The target was a DUF732 domain-containing protein from Mycobacteriaceae.

Target sequence: MVGAVFTLLATPVAQADNTSFVAEAGALGFQQWDDVLIRMGLSACRFLQPQLRRTPVDVAEHIMRYANVEFDQARQFLTLSVHEYCPQYADRVGSV

Starting minibinder sequence: DRFERIQKLKKELRRLINKLAKSKDPDAQVYAQFLRDMLDAMEKHGEPSEEQMKYLIDNAKKILK

Backbone model:
Amino acid sequence: MVGAVFTLLATPVAQADNTSFVAEAGALGFQQWDDVLIRMGLSACRFLQPQLRRTPVDVAEHIMRYANVEFDQARQFLTLSVHEYCPQYADRVGSV
Amino acid sequence: DRFERIQKLKKELRRLINKLAKSKDPDAQVYAQFLRDMLDAMEKHGEPSEEQMKYLIDNAKKILK
């Protein structure tokens, strides 16, 4: 009798790619240091938690004012952050 | 003078972080964590603009109201 060896494929959790994220944020016009950009993206995700009462517009306005960018840049940064760090919220922000 | 203005704003931010962290409102607690992250960035990279700091302070005060 031939024994079948099942390799447990630990499906890698979709790991955020910080290098790709900071490059794309820079292309949007954000000038913060790389580590600050990453913290801003993670914070955007925390602000979108459903138990909070912030809308995606509210979060984008926060980003706009903190980073001193245009609203459309902030909206795109929010979408980028969600796709990279909290894709479960993608329906809230739409497609880039 | 600029140094003193920045230190005053940092002191106010730290005071507001403590108040936000003690709030039972989850939004205030998340904002407190955001402010801690930004202060850590300031200590590592140097001060942001006074305008950015004033926005953070003003927004914290709105959340506490």

Every structure and binding outcome described here came from computation, not from experiment.

The first candidate carried A41Y, in the binder's second helix, and was predicted to bind far worse than the starting design. Alanine had only grazed target V36, and with tyrosine the binder could not be placed reliably. The rigid aromatic ring may have been too bulky for this spot.

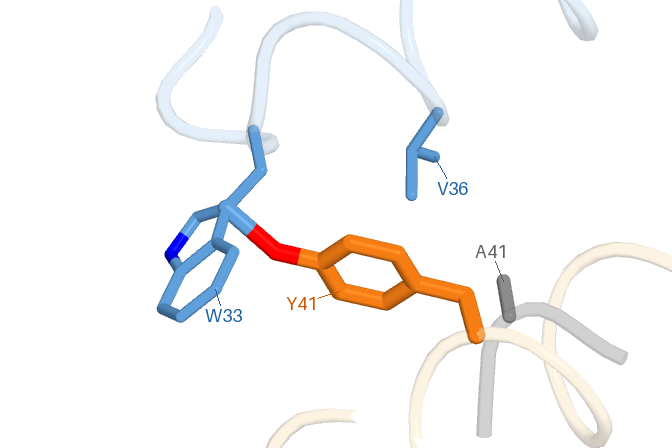
A41Y beside target W33 and V36, with the old side chain in gray, the new one in orange and target residues in blue. These views use one predicted model apiece and draw its polar contacts as dashes; the text goes by what most predictions agree on, which may be fewer bonds.

With H45Y, further along the same helix, the modelled interface deteriorated sharply. Histidine had rested against target W33 and D35 and hydrogen-bonded to D35, whereas the variant had no dependable binding geometry. Tyrosine holds its polar group further out and probably could not reproduce that fit.

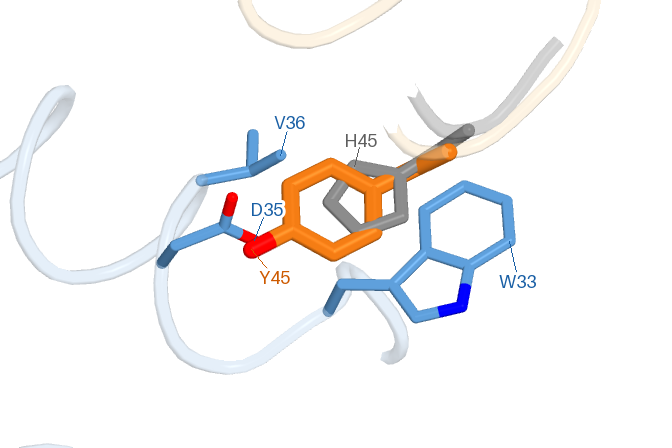
H45Y laid onto the parent's pose, with target W33, D35 and V36.

The substitution F34M was predicted to be strongly deleterious. From the middle of the second helix, phenylalanine had nestled among target S43, F47, H62 and Y66, a largely aromatic patch. Methionine left the binder's placement uncertain, suggesting that a flexible hydrophobic chain was a poor replacement for a flat ring.

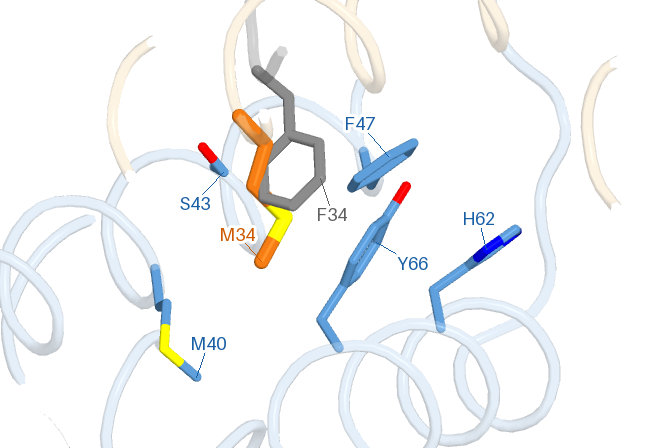
F34M among target M40, S43, F47, H62 and Y66.

V30E, one turn earlier, was predicted to diminish binding. Glutamate retained valine's packing against target R46, F47 and L52 and added a salt bridge to R46 and a hydrogen bond to Q49. These gains did not explain the outcome, although stripping water from a charged group can cancel the benefit of its new bonds.

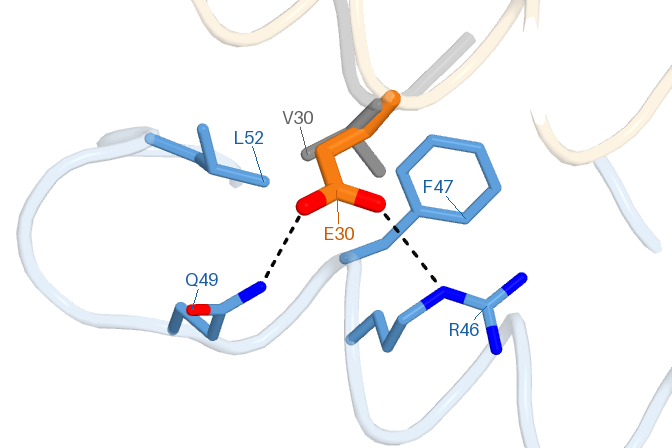
V30E with target R46, F47, Q49 and L52.

The H45L candidate was predicted to bind far worse, and no convincing complex emerged. Leucine could not supply histidine's hydrogen bond to target D35. Together with the tyrosine result, this suggested that both the shape and the polarity of histidine mattered.

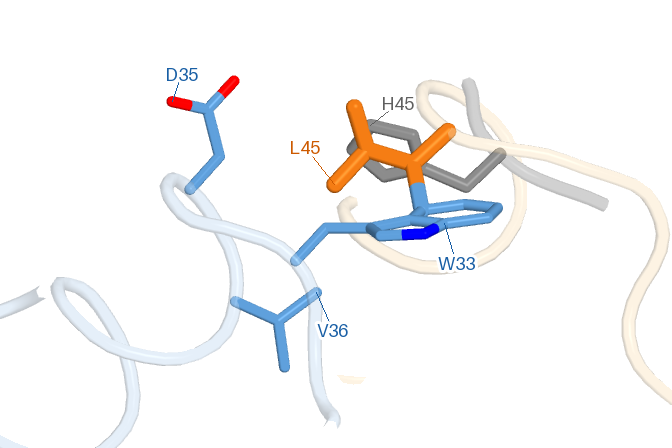
H45L near target W33, D35 and V36.

Y31T, also in the second helix, was predicted to be neutral. Tyrosine had leaned on target F47, while the shorter threonine merely brushed F47 and R54. Binder P26 and D27 gained packing on the target, perhaps offsetting losses such as the salt bridge between binder D40 and target R39. The starting design remained the parent.

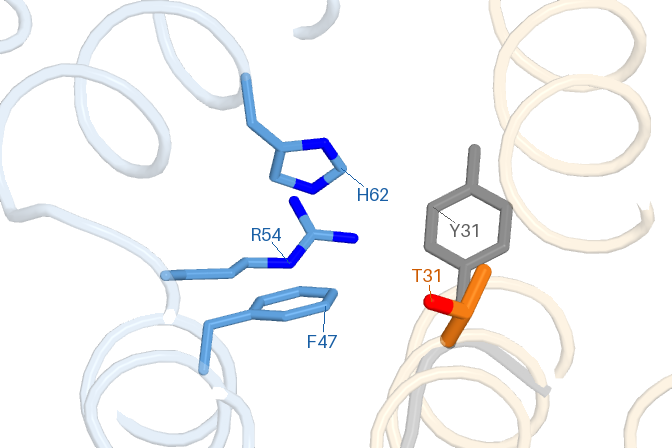
Y31T with target F47, R54 and H62.

In the third helix, Y55W was predicted to be harmless but brought no advantage and was not kept. Tryptophan covered target H62, R65 and Y66 as tyrosine had, without the hydrogen bond to H62, and binder Y31 gained packing against that histidine. Aromatic coverage seemed to matter more here than the hydroxyl group.

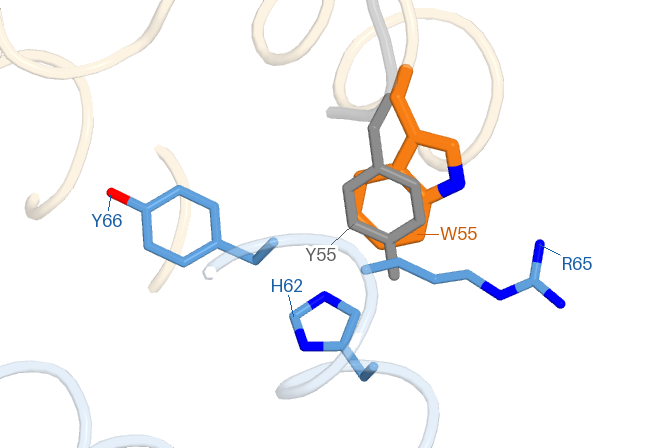
Y55W beside target H62, R65 and Y66.

F34N was predicted to be very harmful. In place of phenylalanine's fit against target S43, F47, H62 and Y66, there was no trustworthy arrangement of the two proteins. Small, polar asparagine presumably offered too little nonpolar surface to the surrounding rings.

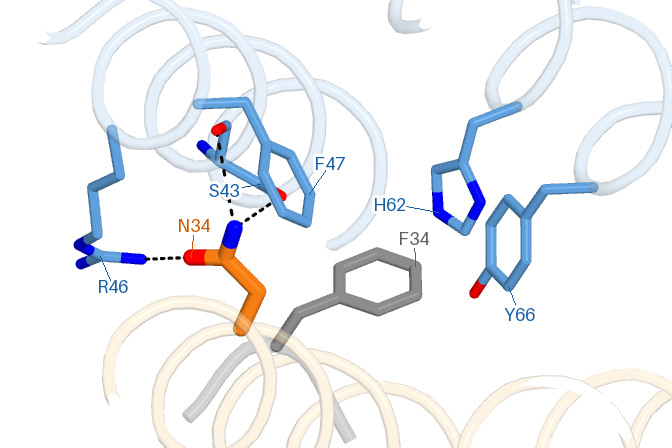
F34N among target S43, R46, F47, H62 and Y66.

With A41L, the modelled interface improved. Where alanine had scarcely reached target V36, leucine lay against D35, V36 and R39, although binder D40 lost its salt bridge to target R39. Leucine probably filled space that alanine left empty and tyrosine could not fit; even charged residues offer carbon atoms for such packing. This candidate became the parent.

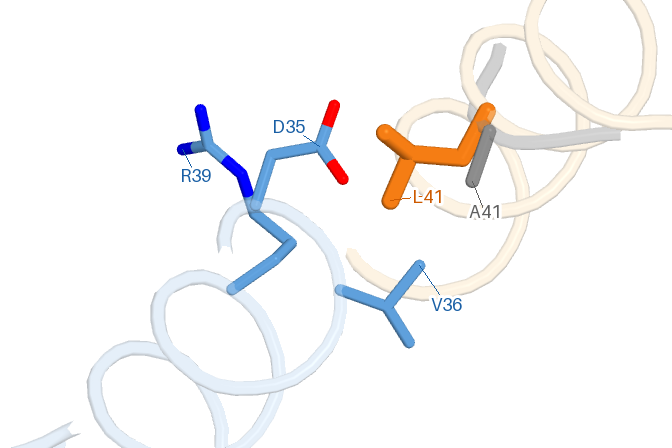
A41L with target D35, V36 and R39.

On that background, D37V in the second helix was predicted to be neutral and was not retained. Valine still touched target R39 but gave up aspartate's salt bridges to R39 and R46. Meanwhile, the hydrogen bond to target H62 passed from binder Y55 to binder Y31. Aspartate's charge pairs apparently contributed little on balance.

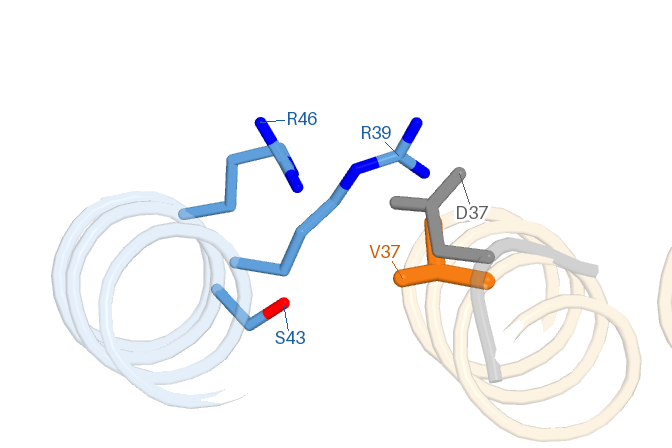
D37V near target R39, S43 and R46.

I63Q, near the end of the third helix, was predicted to bind worse than the parent. Isoleucine had made only glancing contact with target R54, and glutamine hydrogen-bonded to it. Binder D27 gained contacts with target L52 and R53, but binder Q52 lost its hydrogen bond to the backbone of target Y66. These mixed changes offered no clear explanation.

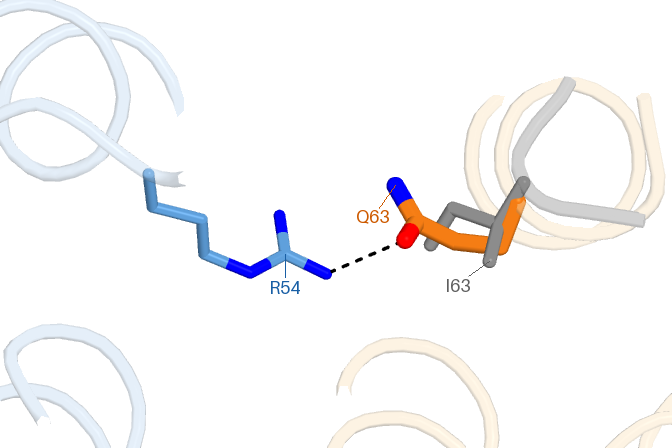
I63Q beside target R54.

With F34V, the modelled interface deteriorated greatly. Valine kept contact with target S43 and F47 but, unlike phenylalanine, did not reach H62 or Y66. Binder Y55 also lost its hydrogen bond to target H62 and its packing against Y66. New contacts elsewhere apparently could not make up for a ring that spanned the whole patch.

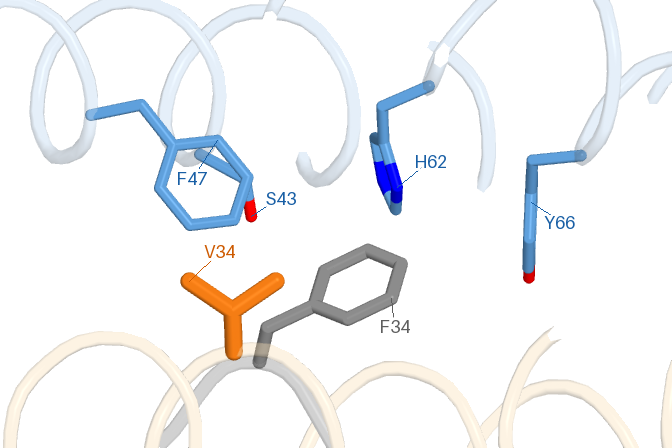
F34V among target S43, F47, H62 and Y66.

L56F, in the third helix, was predicted to boost binding. Leucine had contacted only target Y66, whereas phenylalanine also reached H62 and R65. Binder Y31 gained packing and a hydrogen bond with target H62, while binder F34, M38 and L41 each lost some packing. The broader ring plausibly suited this aromatic surface, and L56F joined A41L in the parent.

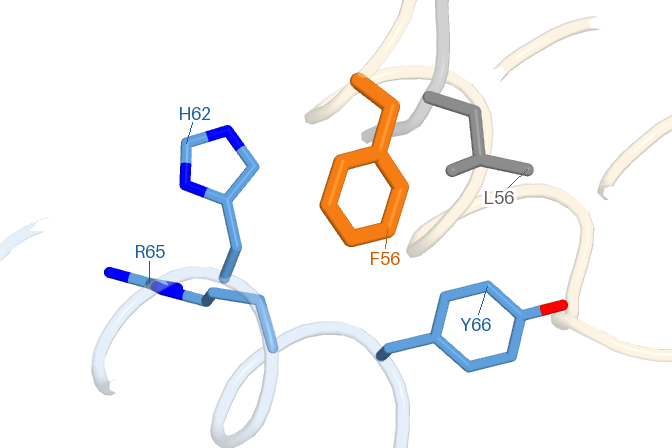
L56F with target H62, R65 and Y66.

The substitution D37E was predicted to be beneficial. In this parent, aspartate formed a salt bridge only with target R39; glutamate kept it and also paired with R46. Binder Q33, F34 and L41 gained packing against target R46, S43 and D35, respectively. Since valine had been tolerated here, the gain probably reflected better reach rather than charge alone. D37E was carried forward.

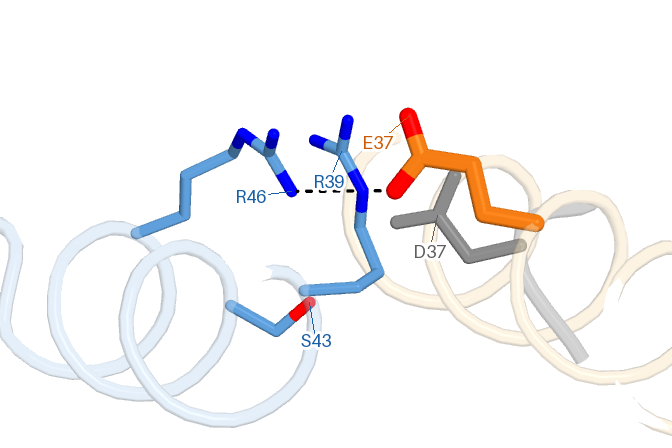
D37E near target R39, S43 and R46.

Y31Q was predicted to diminish binding severely. In the parent, tyrosine lay against target F47 and H62 and hydrogen-bonded to H62. Glutamine kept F47 but abandoned H62 for a hydrogen bond to target R54, and binder Y55 lost its packing against target Y66. Given the earlier tolerance of threonine, tyrosine may have become more important once it engaged H62, although the replacements also differed.

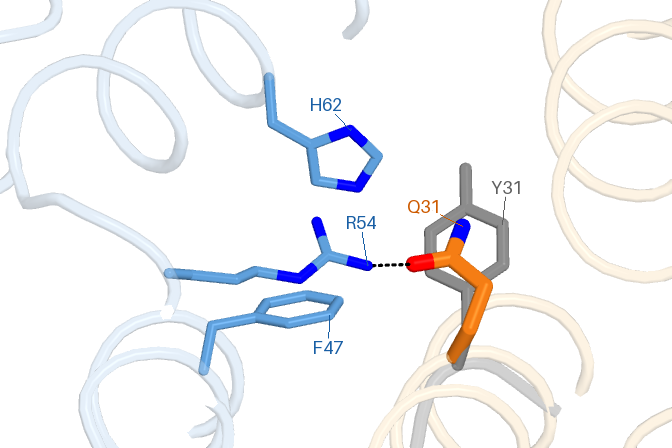
Y31Q with target F47, R54 and H62.

V30E, tried on the updated parent, was predicted to be neutral and was not adopted. Glutamate again preserved valine's packing while adding a salt bridge to target R46 and a hydrogen bond to Q49. However, binder Q33 and E37 lost their contacts with target R46, suggesting that the glutamates competed for the same arginine.

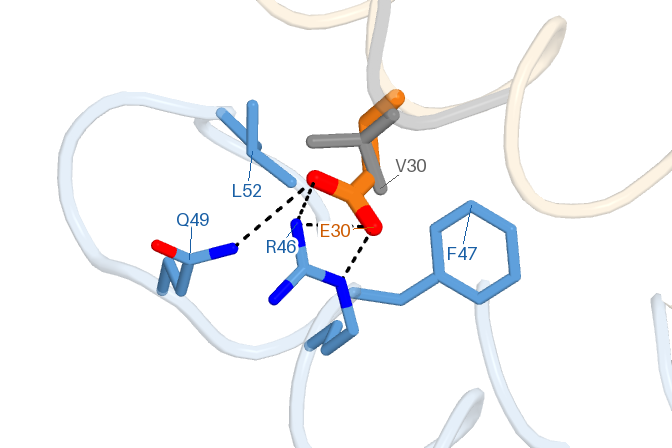
V30E beside target R46, F47, Q49 and L52.

The best design overall was D37E/A41L/L56F, which had a confidently modelled interface and was predicted to bind far better than the start.

Final minibinder sequence: DRFERIQKLKKELRRLINKLAKSKDPDAQVYAQFLREMLDLMEKHGEPSEEQMKYFIDNAKKILK

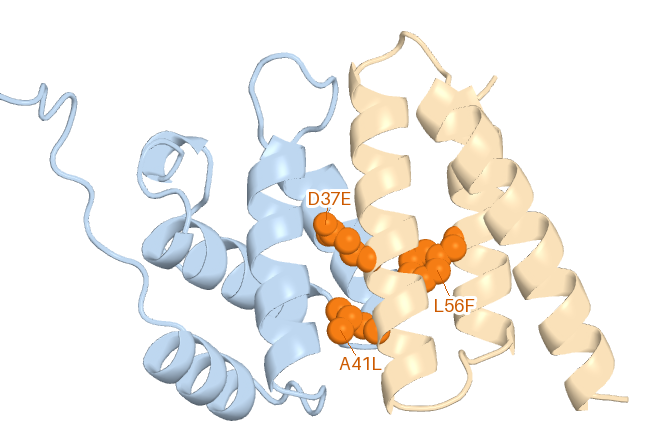
The final complex, with the target in pale blue, the binder in pale orange and the side chains of D37E/A41L/L56F as orange spheres.

The predictions favored a binder that met the target's F47, H62 and Y66 patch with aromatic side chains. Binder F34 was central, supported by Y31 with its hydrogen bond to target H62, tyrosine or tryptophan at position 55, and F56 against target Y66. Along the second helix, they favored a medium-sized aliphatic side chain, leucine, at position 41 against target V36; histidine at 45 beside target W33 and D35; and glutamate at 37, long enough to pair with both target R39 and R46. Valine sufficed at position 30.

They argued against replacing binder F34 with a smaller or more flexible side chain, exchanging H45 for tyrosine or leucine, placing tyrosine at 41, or putting glutamine at 31 or 63. Extra polar bonds at positions 30 and 63 brought no predicted gain, whereas each substitution predicted to be helpful modestly enlarged a side chain while preserving its hydrophobic or acidic character.